# Refining a nanobody against the glucose-specific IIA component

The target was the glucose-specific IIA component of the phosphotransferase system (PTS) from Bacillales.

Target sequence: MLKKLFGKAKKEPVQMPAADGKDILTAYANGEVVSLSEVPDPTFSEKMMGDGIAIKPDEGAIYAPVHAEVIQMSDSMKHAVGLKTVNGVEILIHIGLETVAMKGEGFKQLVKEGENVAKGEKLIEFDLDLVNEKAESTITPLVITNADDSVSSMEKHEGQQGVSGETVILEITAK

Starting nanobody, numbered sequentially along the chain: EVQLVESGGGVVQPGGSLRLSCVASRIDLRLTFVAWYRQTPGNQRDWLATIDLSGYARYADSVKGRFTVSRDNAKNTVYLQMNSLRPEDTALYYCRDLVLEYWGQGTLVTVSS

Modelled complex:
Amino acid sequence: MLKKLFGKAKKEPVQMPAADGKDILTAYANGEVVSLSEVPDPTFSEKMMGDGIAIKPDEGAIYAPVHAEVIQMSDSMKHAVGLKTVNGVEILIHIGLETVAMKGEGFKQLVKEGENVAKGEKLIEFDLDLVNEKAESTITPLVITNADDSVSSMEKHEGQQGVSGETVILEITAK
Amino acid sequence: EVQLVESGGGVVQPGGSLRLSCVASRIDLRLTFVAWYRQTPGNQRDWLATIDLSGYARYADSVKGRFTVSRDNAKNTVYLQMNSLRPEDTALYYCRDLVLEYWGQGTLVTVSS
């Protein structure tokens, strides 16, 4: 049954898991899961923003890789989303490269800053063809921005086709 | 219009210290990542350090232990504290917003006897 918001159903509250020190991240996009070193931008490939992984997306949608709070989702940064797990692990997903120059064109934010999201929940829709046309690349890195302070180990599962909400791509043990 | 303005550069002797400032207008630095870079003539800009939304910092090996990045959110400012300066630290220093991809104009640091 539709909620009160015209054109958009109101989201029910998400039940958050217990903080058990383990964050198992699934693919945040459908596409090929690759090493962060394959991102043709030193900001990501040289880990200037943190260690992580990347996906070459097949479809124009970003999904939550884990139950998390949305800590960054601003109108000026529609090409990116920041998440924080119950274990304090902070995640940035950056859609494409040089996509800031698109000034939000082709991006639709589906959640708001401060919301809790469930693993597999769609966060952003984007026009993949438009990104491919106007940006440097569609490759979409995910970085753990506080890994040095909050992560004791990270296991990466690269070199596979990712199915959003299903394929495990990162296994993180929090400090 | 979004602007990042570096200041605090100057001439310092080897072993000295300097603190650079990066002041932002029309963006909230609490919502973004700020990085420091430096550039010598004829070379690419080298990444030095990044500070994230929550104040967590990362450093290039070349400056780890000598440079410290910090933020003062009340002043919308990010700082680079540079200690134990060496002649090879002579460069033009830039701050950059990594998510919005804006650069400052740079501030010159000269380390010489």

All structures and effects on binding described here were predicted by computation, and none was measured.

## 1. D52S

In the starting nanobody, D52 of CDR2 rested against the target's T145 and hydrogen-bonded to it, while lying close to the like charge of target E90. Changing it to serine brought a large predicted gain, and this design became the parent.

S52 only grazed T145, and nanobody L31 picked up a contact with target M77. Removing the repulsion between two carboxylates probably outweighed the loss of the hydrogen bond.

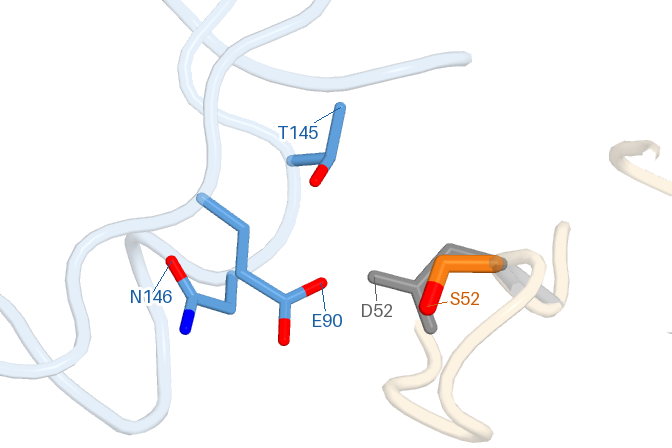
D52S is shown with the old side chain in gray, the new one in orange and target residues E90, T145 and N146 in blue. Only one of the repeated predictions is pictured each time, with dashes for its possible hydrogen bonds; the description keeps to bonds found in a majority of the models.

## 2. S54N

Nearby in CDR2, S54 formed a hydrogen bond with E90, on a strand of the target. With asparagine in its place the modelled interaction got weaker, so serine stayed.

N54 kept the bond and also pressed against E90, while the contact between nanobody L31 and target M77 disappeared. The larger amide may have fitted less comfortably, but the contacts gave no clear explanation.

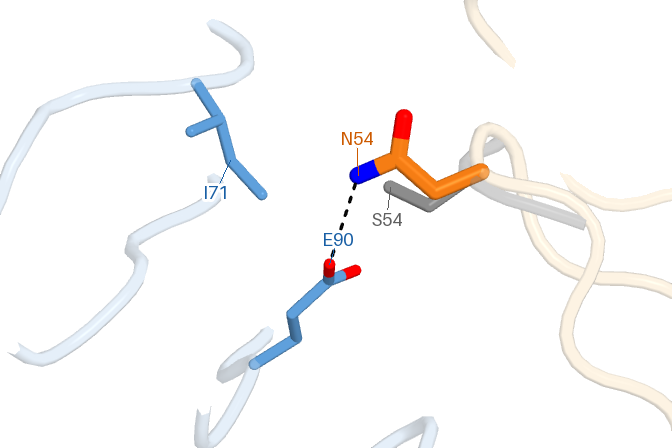
The S54N change appears beside target residues I71 and E90.

## 3. Y56S

The ring of CDR2 residue Y56 lay against the target's E90, N146 and D149. Cutting it back to serine left predicted affinity about the same, and the parent was retained.

S56 still touched N146 and formed a hydrogen bond with D149, although it no longer reached E90 and nanobody L31 left target M77. The new bond may have offset the lost packing, or the ring may have contributed little.

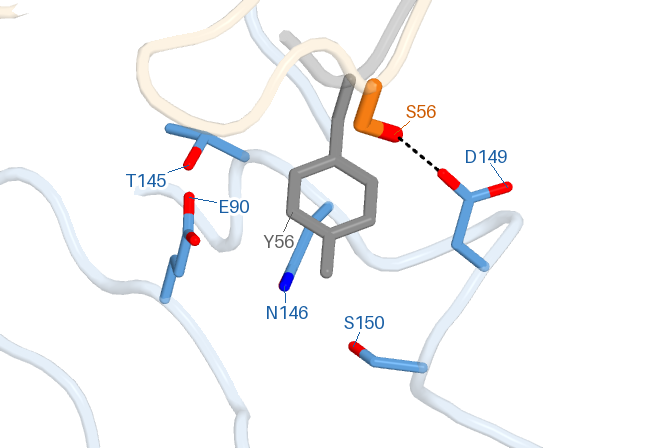
Y56S is drawn with target residues E90, N146 and D149 and their neighbors.

## 4. V99N

In CDR3, V99 packed against target M77, and its backbone hydrogen-bonded to target H79. Asparagine, similar in size but polar, was disfavored by the calculation and was not kept.

N99 still met M77, but the bond to H79 was gone. Nanobody L31 and L100 also lost M77, and R58 lost target G50. An amide is costly to strip of water, and it probably suited the nonpolar surface around the methionine poorly.

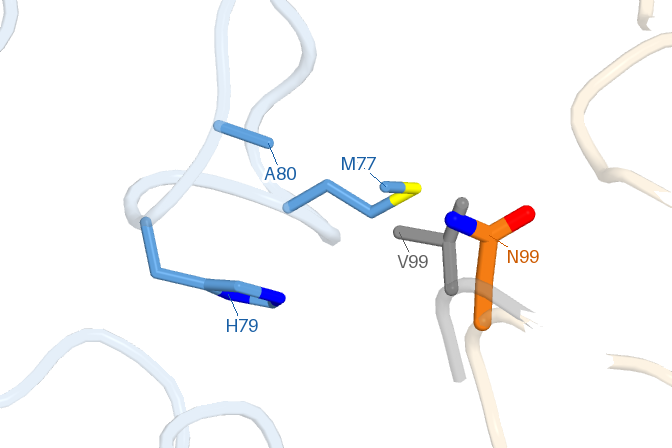
Target residues M77, H79 and A80 are shown around V99N.

## 5. R58N

R58 of CDR2 made a salt bridge with target D148, hydrogen-bonded to the backbone of target K47 and lay against G50 in the same loop. Its replacement by asparagine gave a predicted loss, leaving the parent unchanged.

N58 exchanged these contacts for a hydrogen bond to the backbone of target T145. Elsewhere, nanobody V99 lost its bond to H79, and L31 and L100 parted from target M77. Arginine's reach and positive charge were probably both useful here.

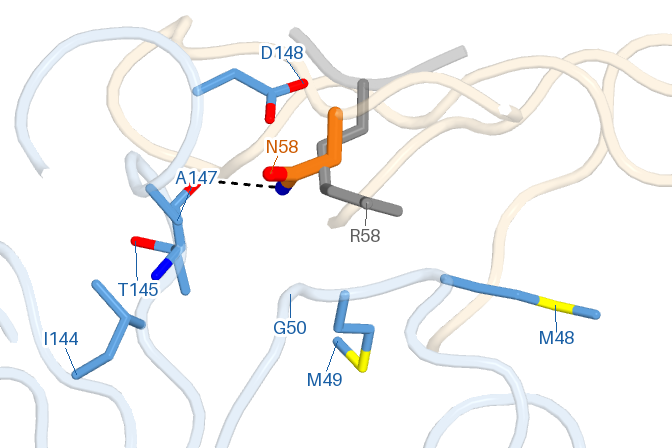
R58N is seen among target residues including G50, T145 and D148.

## 6. Y56F

Phenylalanine removed only the hydroxyl from nanobody Y56, which touched target E90, N146 and D149. The calculation showed no real preference, and tyrosine remained.

F56 packed against the same residues, suggesting that the hydroxyl added little.

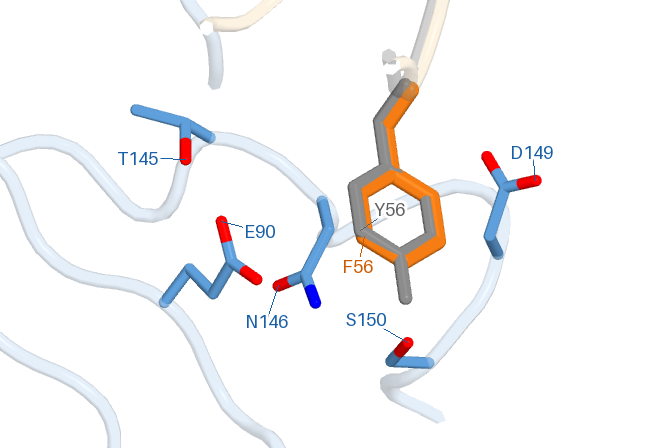
The Y56F close-up includes target residues E90, N146 and D149.

## 7. Y56N

The same tyrosine, lying across target E90, N146 and D149, was next changed to asparagine. Predicted affinity fell, and the change was dropped.

N56 hydrogen-bonded to E90 and touched N146 but had no contact with D149. Loss of the ring alone could not explain this, since serine had been tolerated. Asparagine may have given up the ring's packing without forming an equally useful polar contact.

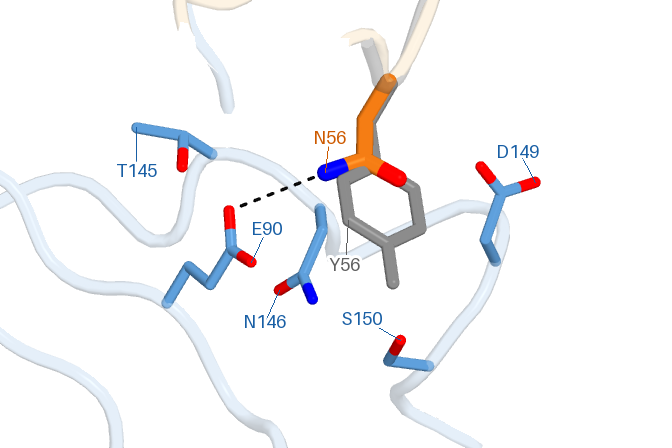
Y56N is pictured near target residues E90, N146 and D149.

## 8. T32N

T32 in CDR1 leaned on target M77. When it became asparagine, the modelled interaction was essentially unchanged, and the parent stood.

N32 formed a hydrogen bond with target Q72, and nanobody R30 gained a salt bridge with target E113. Nanobody L100 shifted from M77 to target S76, and L31 also left M77. The new polar contacts seem to have roughly balanced the lost packing on the methionine.

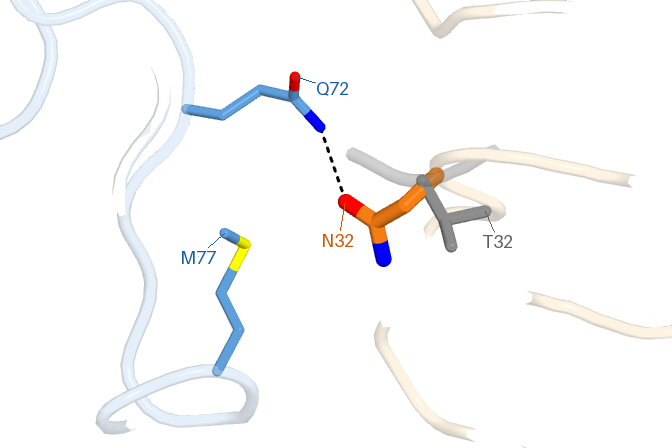
T32N is shown with target residues Q72 and M77.

## 9. T50Y

The small CDR2 residue T50 hydrogen-bonded to the backbone of target M48. Substituting tyrosine caused a large predicted loss, so threonine was retained.

Y50 gave up that bond, packing instead on target M49 and bonding to the backbone of T145. Nanobody Y56 left target E90 and engaged D148, while R58 lost target G50 and L31 lost target M77. Despite the added contacts, the bulky ring probably disturbed the fit of CDR2 against the M48 loop.

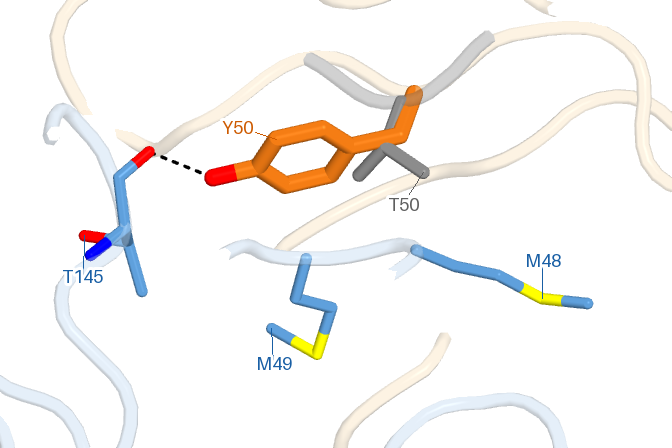
The T50Y change is drawn with target residues M48, M49 and T145.

## 10. F33M

F33 of CDR1 sat on a largely nonpolar patch formed by target M49, L92 and T145. With methionine there, the modelled interaction got stronger, and F33M joined D52S in the parent.

M33 touched M49 and T145 but not L92. Nanobody S52 now packed on T145, and both S52 and the backbone of L53 hydrogen-bonded to target E90. Nanobody Y56 lost E90, and L31 lost target M77. The flexible side chain may have kept the patch covered while letting CDR2 settle closer.

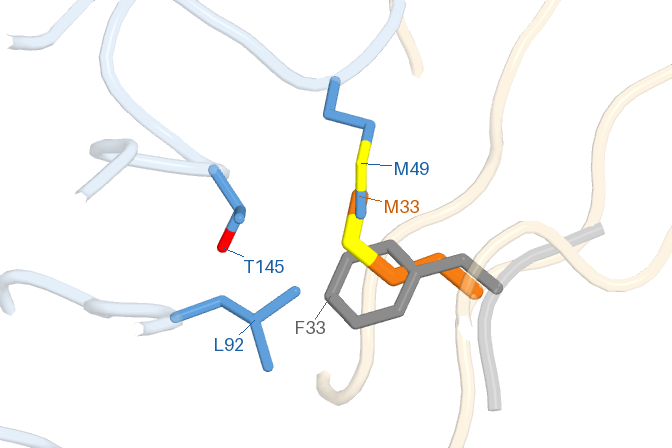
F33M appears with target residues M49, L92 and T145.

## 11. Y56R

In the new parent, nanobody Y56 rested on target N146 and D149. Arginine at this position made predicted affinity fall sharply and was not carried forward.

R56 preserved both contacts and added a salt bridge with D149, but nanobody L53 lost its packing and backbone hydrogen bond with target E90. That disturbance, or a positive charge so near the nanobody's own R58, may have cost more than the salt bridge returned. The contacts did not fully explain the size of the effect.

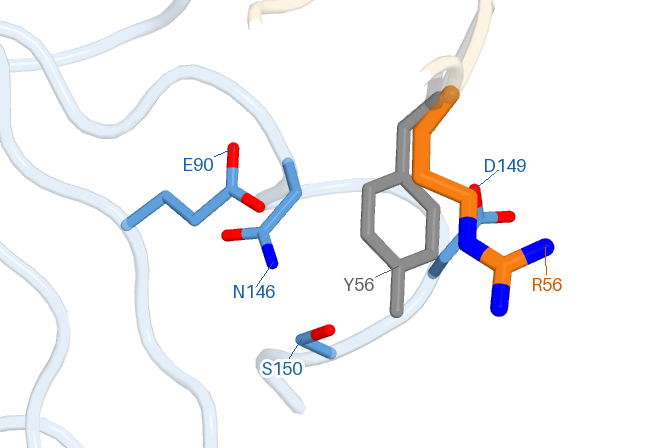
Y56R is shown beside target residues E90, N146, D149 and S150.

## 12. V99I

Isoleucine added one carbon to nanobody V99, which touched target M77 and bonded through its backbone to H79. The calculation favored this design, which became the parent with D52S, F33M and V99I.

I99 kept both interactions and also reached target L92, while nanobody L53 moved its packing from target E90 to Q72. The longer branch probably filled nonpolar space beside L92, which position 33 no longer contacted.

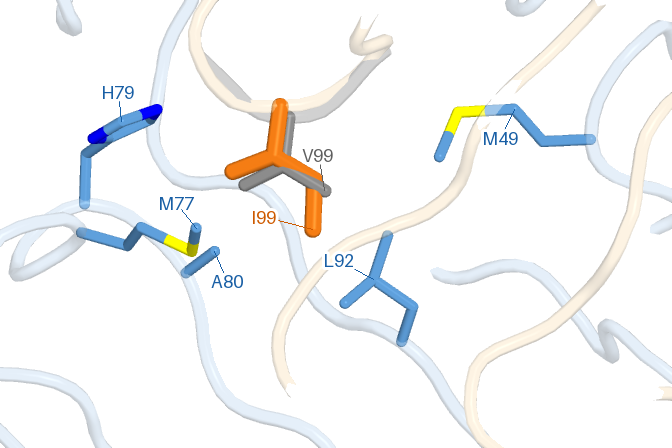
V99I is drawn among target residues including M77, H79 and L92.

## 13. Y56S

Serine again replaced nanobody Y56, which in this parent lay against target N146 and D149. Predicted affinity held about level, and tyrosine was kept.

As before, S56 touched N146 and hydrogen-bonded to D149. The agreement between two backgrounds suggested that the ring was dispensable.

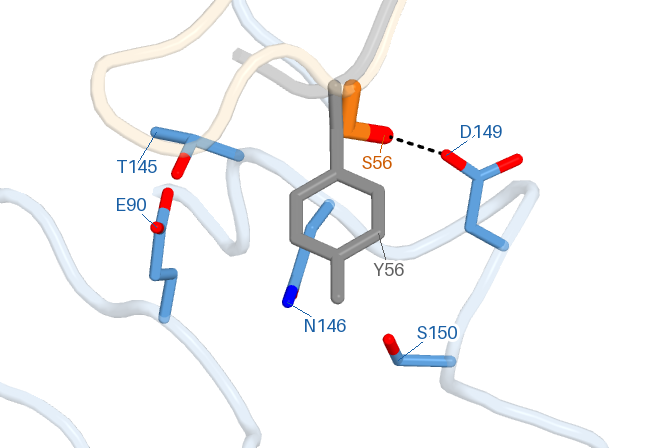
This view of Y56S includes target residues E90, N146 and D149.

## 14. T32S

Nanobody T32, still packed on target M77, lost a methyl group on becoming serine. There was no appreciable predicted gain or loss, and the change was not adopted.

S32 only brushed M77, and nanobody I27 lost contact with it, while R30 formed a salt bridge with target E113. As with asparagine, a polar gain elsewhere may have compensated for reduced packing.

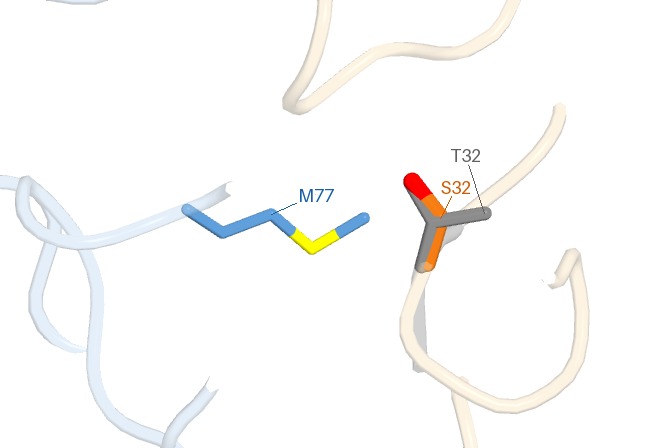
T32S is pictured next to target residue M77.

## 15. I99Q

Nanobody I99 spanned target M77 and L92, with its backbone bonded to H79. Changing it to glutamine weakened the modelled interaction, so isoleucine stayed.

Q99 touched both nonpolar residues and hydrogen-bonded to target Q72, but the H79 bond was lost. In CDR1, I27 and T32 parted from M77, and L31 lost its packing on Q72. Both amides tried here thus cost the H79 bond and surrounding contacts, suggesting that a branched hydrocarbon seated the loop better.

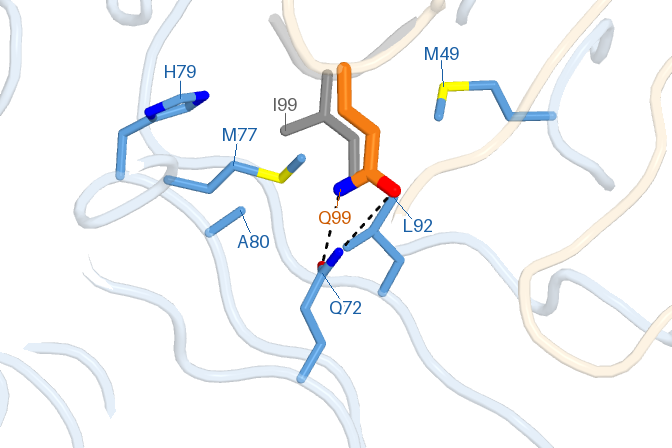
I99Q is shown with target residues including Q72, M77, H79 and L92.

## The resulting design

The best design carried D52S, F33M and V99I. It showed a large predicted gain over the starting nanobody, and its interface was modelled with confidence.

Final sequence: EVQLVESGGGVVQPGGSLRLSCVASRIDLRLTMVAWYRQTPGNQRDWLATISLSGYARYADSVKGRFTVSRDNAKNTVYLQMNSLRPEDTALYYCRDLILEYWGQGTLVTVSS

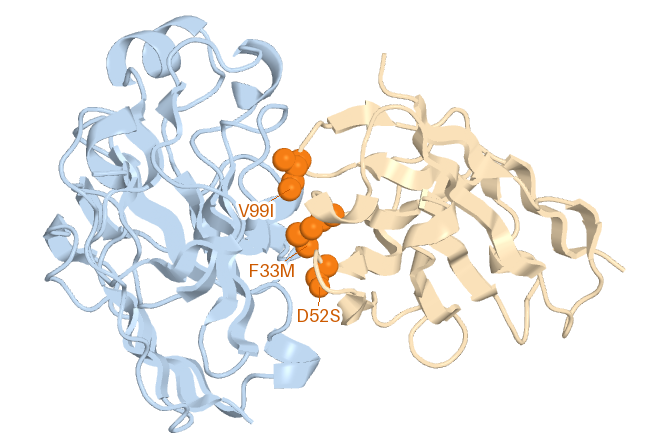
The whole final complex is shown with the target in pale blue, the nanobody in pale orange and the changed side chains as orange spheres.

## What this target wants from a binder

On the nonpolar surface formed by target M49, M77 and L92, the predictions favored hydrophobic side chains of suitable shape: flexible methionine at nanobody position 33 and branched isoleucine at 99, whose backbone bonded to target H79. Nanobody L98 and L100 extended this packing, and Y37 and W47 covered target M48, although none of these was varied.

Beside target E90, the predictions favored small, neutral hydrogen-bond donors, with serine at nanobody positions 52 and 54. They also favored keeping compact T50 against the backbone of target M48 and long, cationic R58 against target D148. Nanobody position 32 tolerated serine or asparagine, and 56 tolerated phenylalanine or serine.

By the same calculations, the features to avoid were a negative charge at 52, a bulky ring at 50, polar amides at 99, asparagine at 54, 56 or 58, and arginine at 56. An added hydrogen bond or salt bridge did not ensure a predicted gain, particularly when established contacts were lost along the way.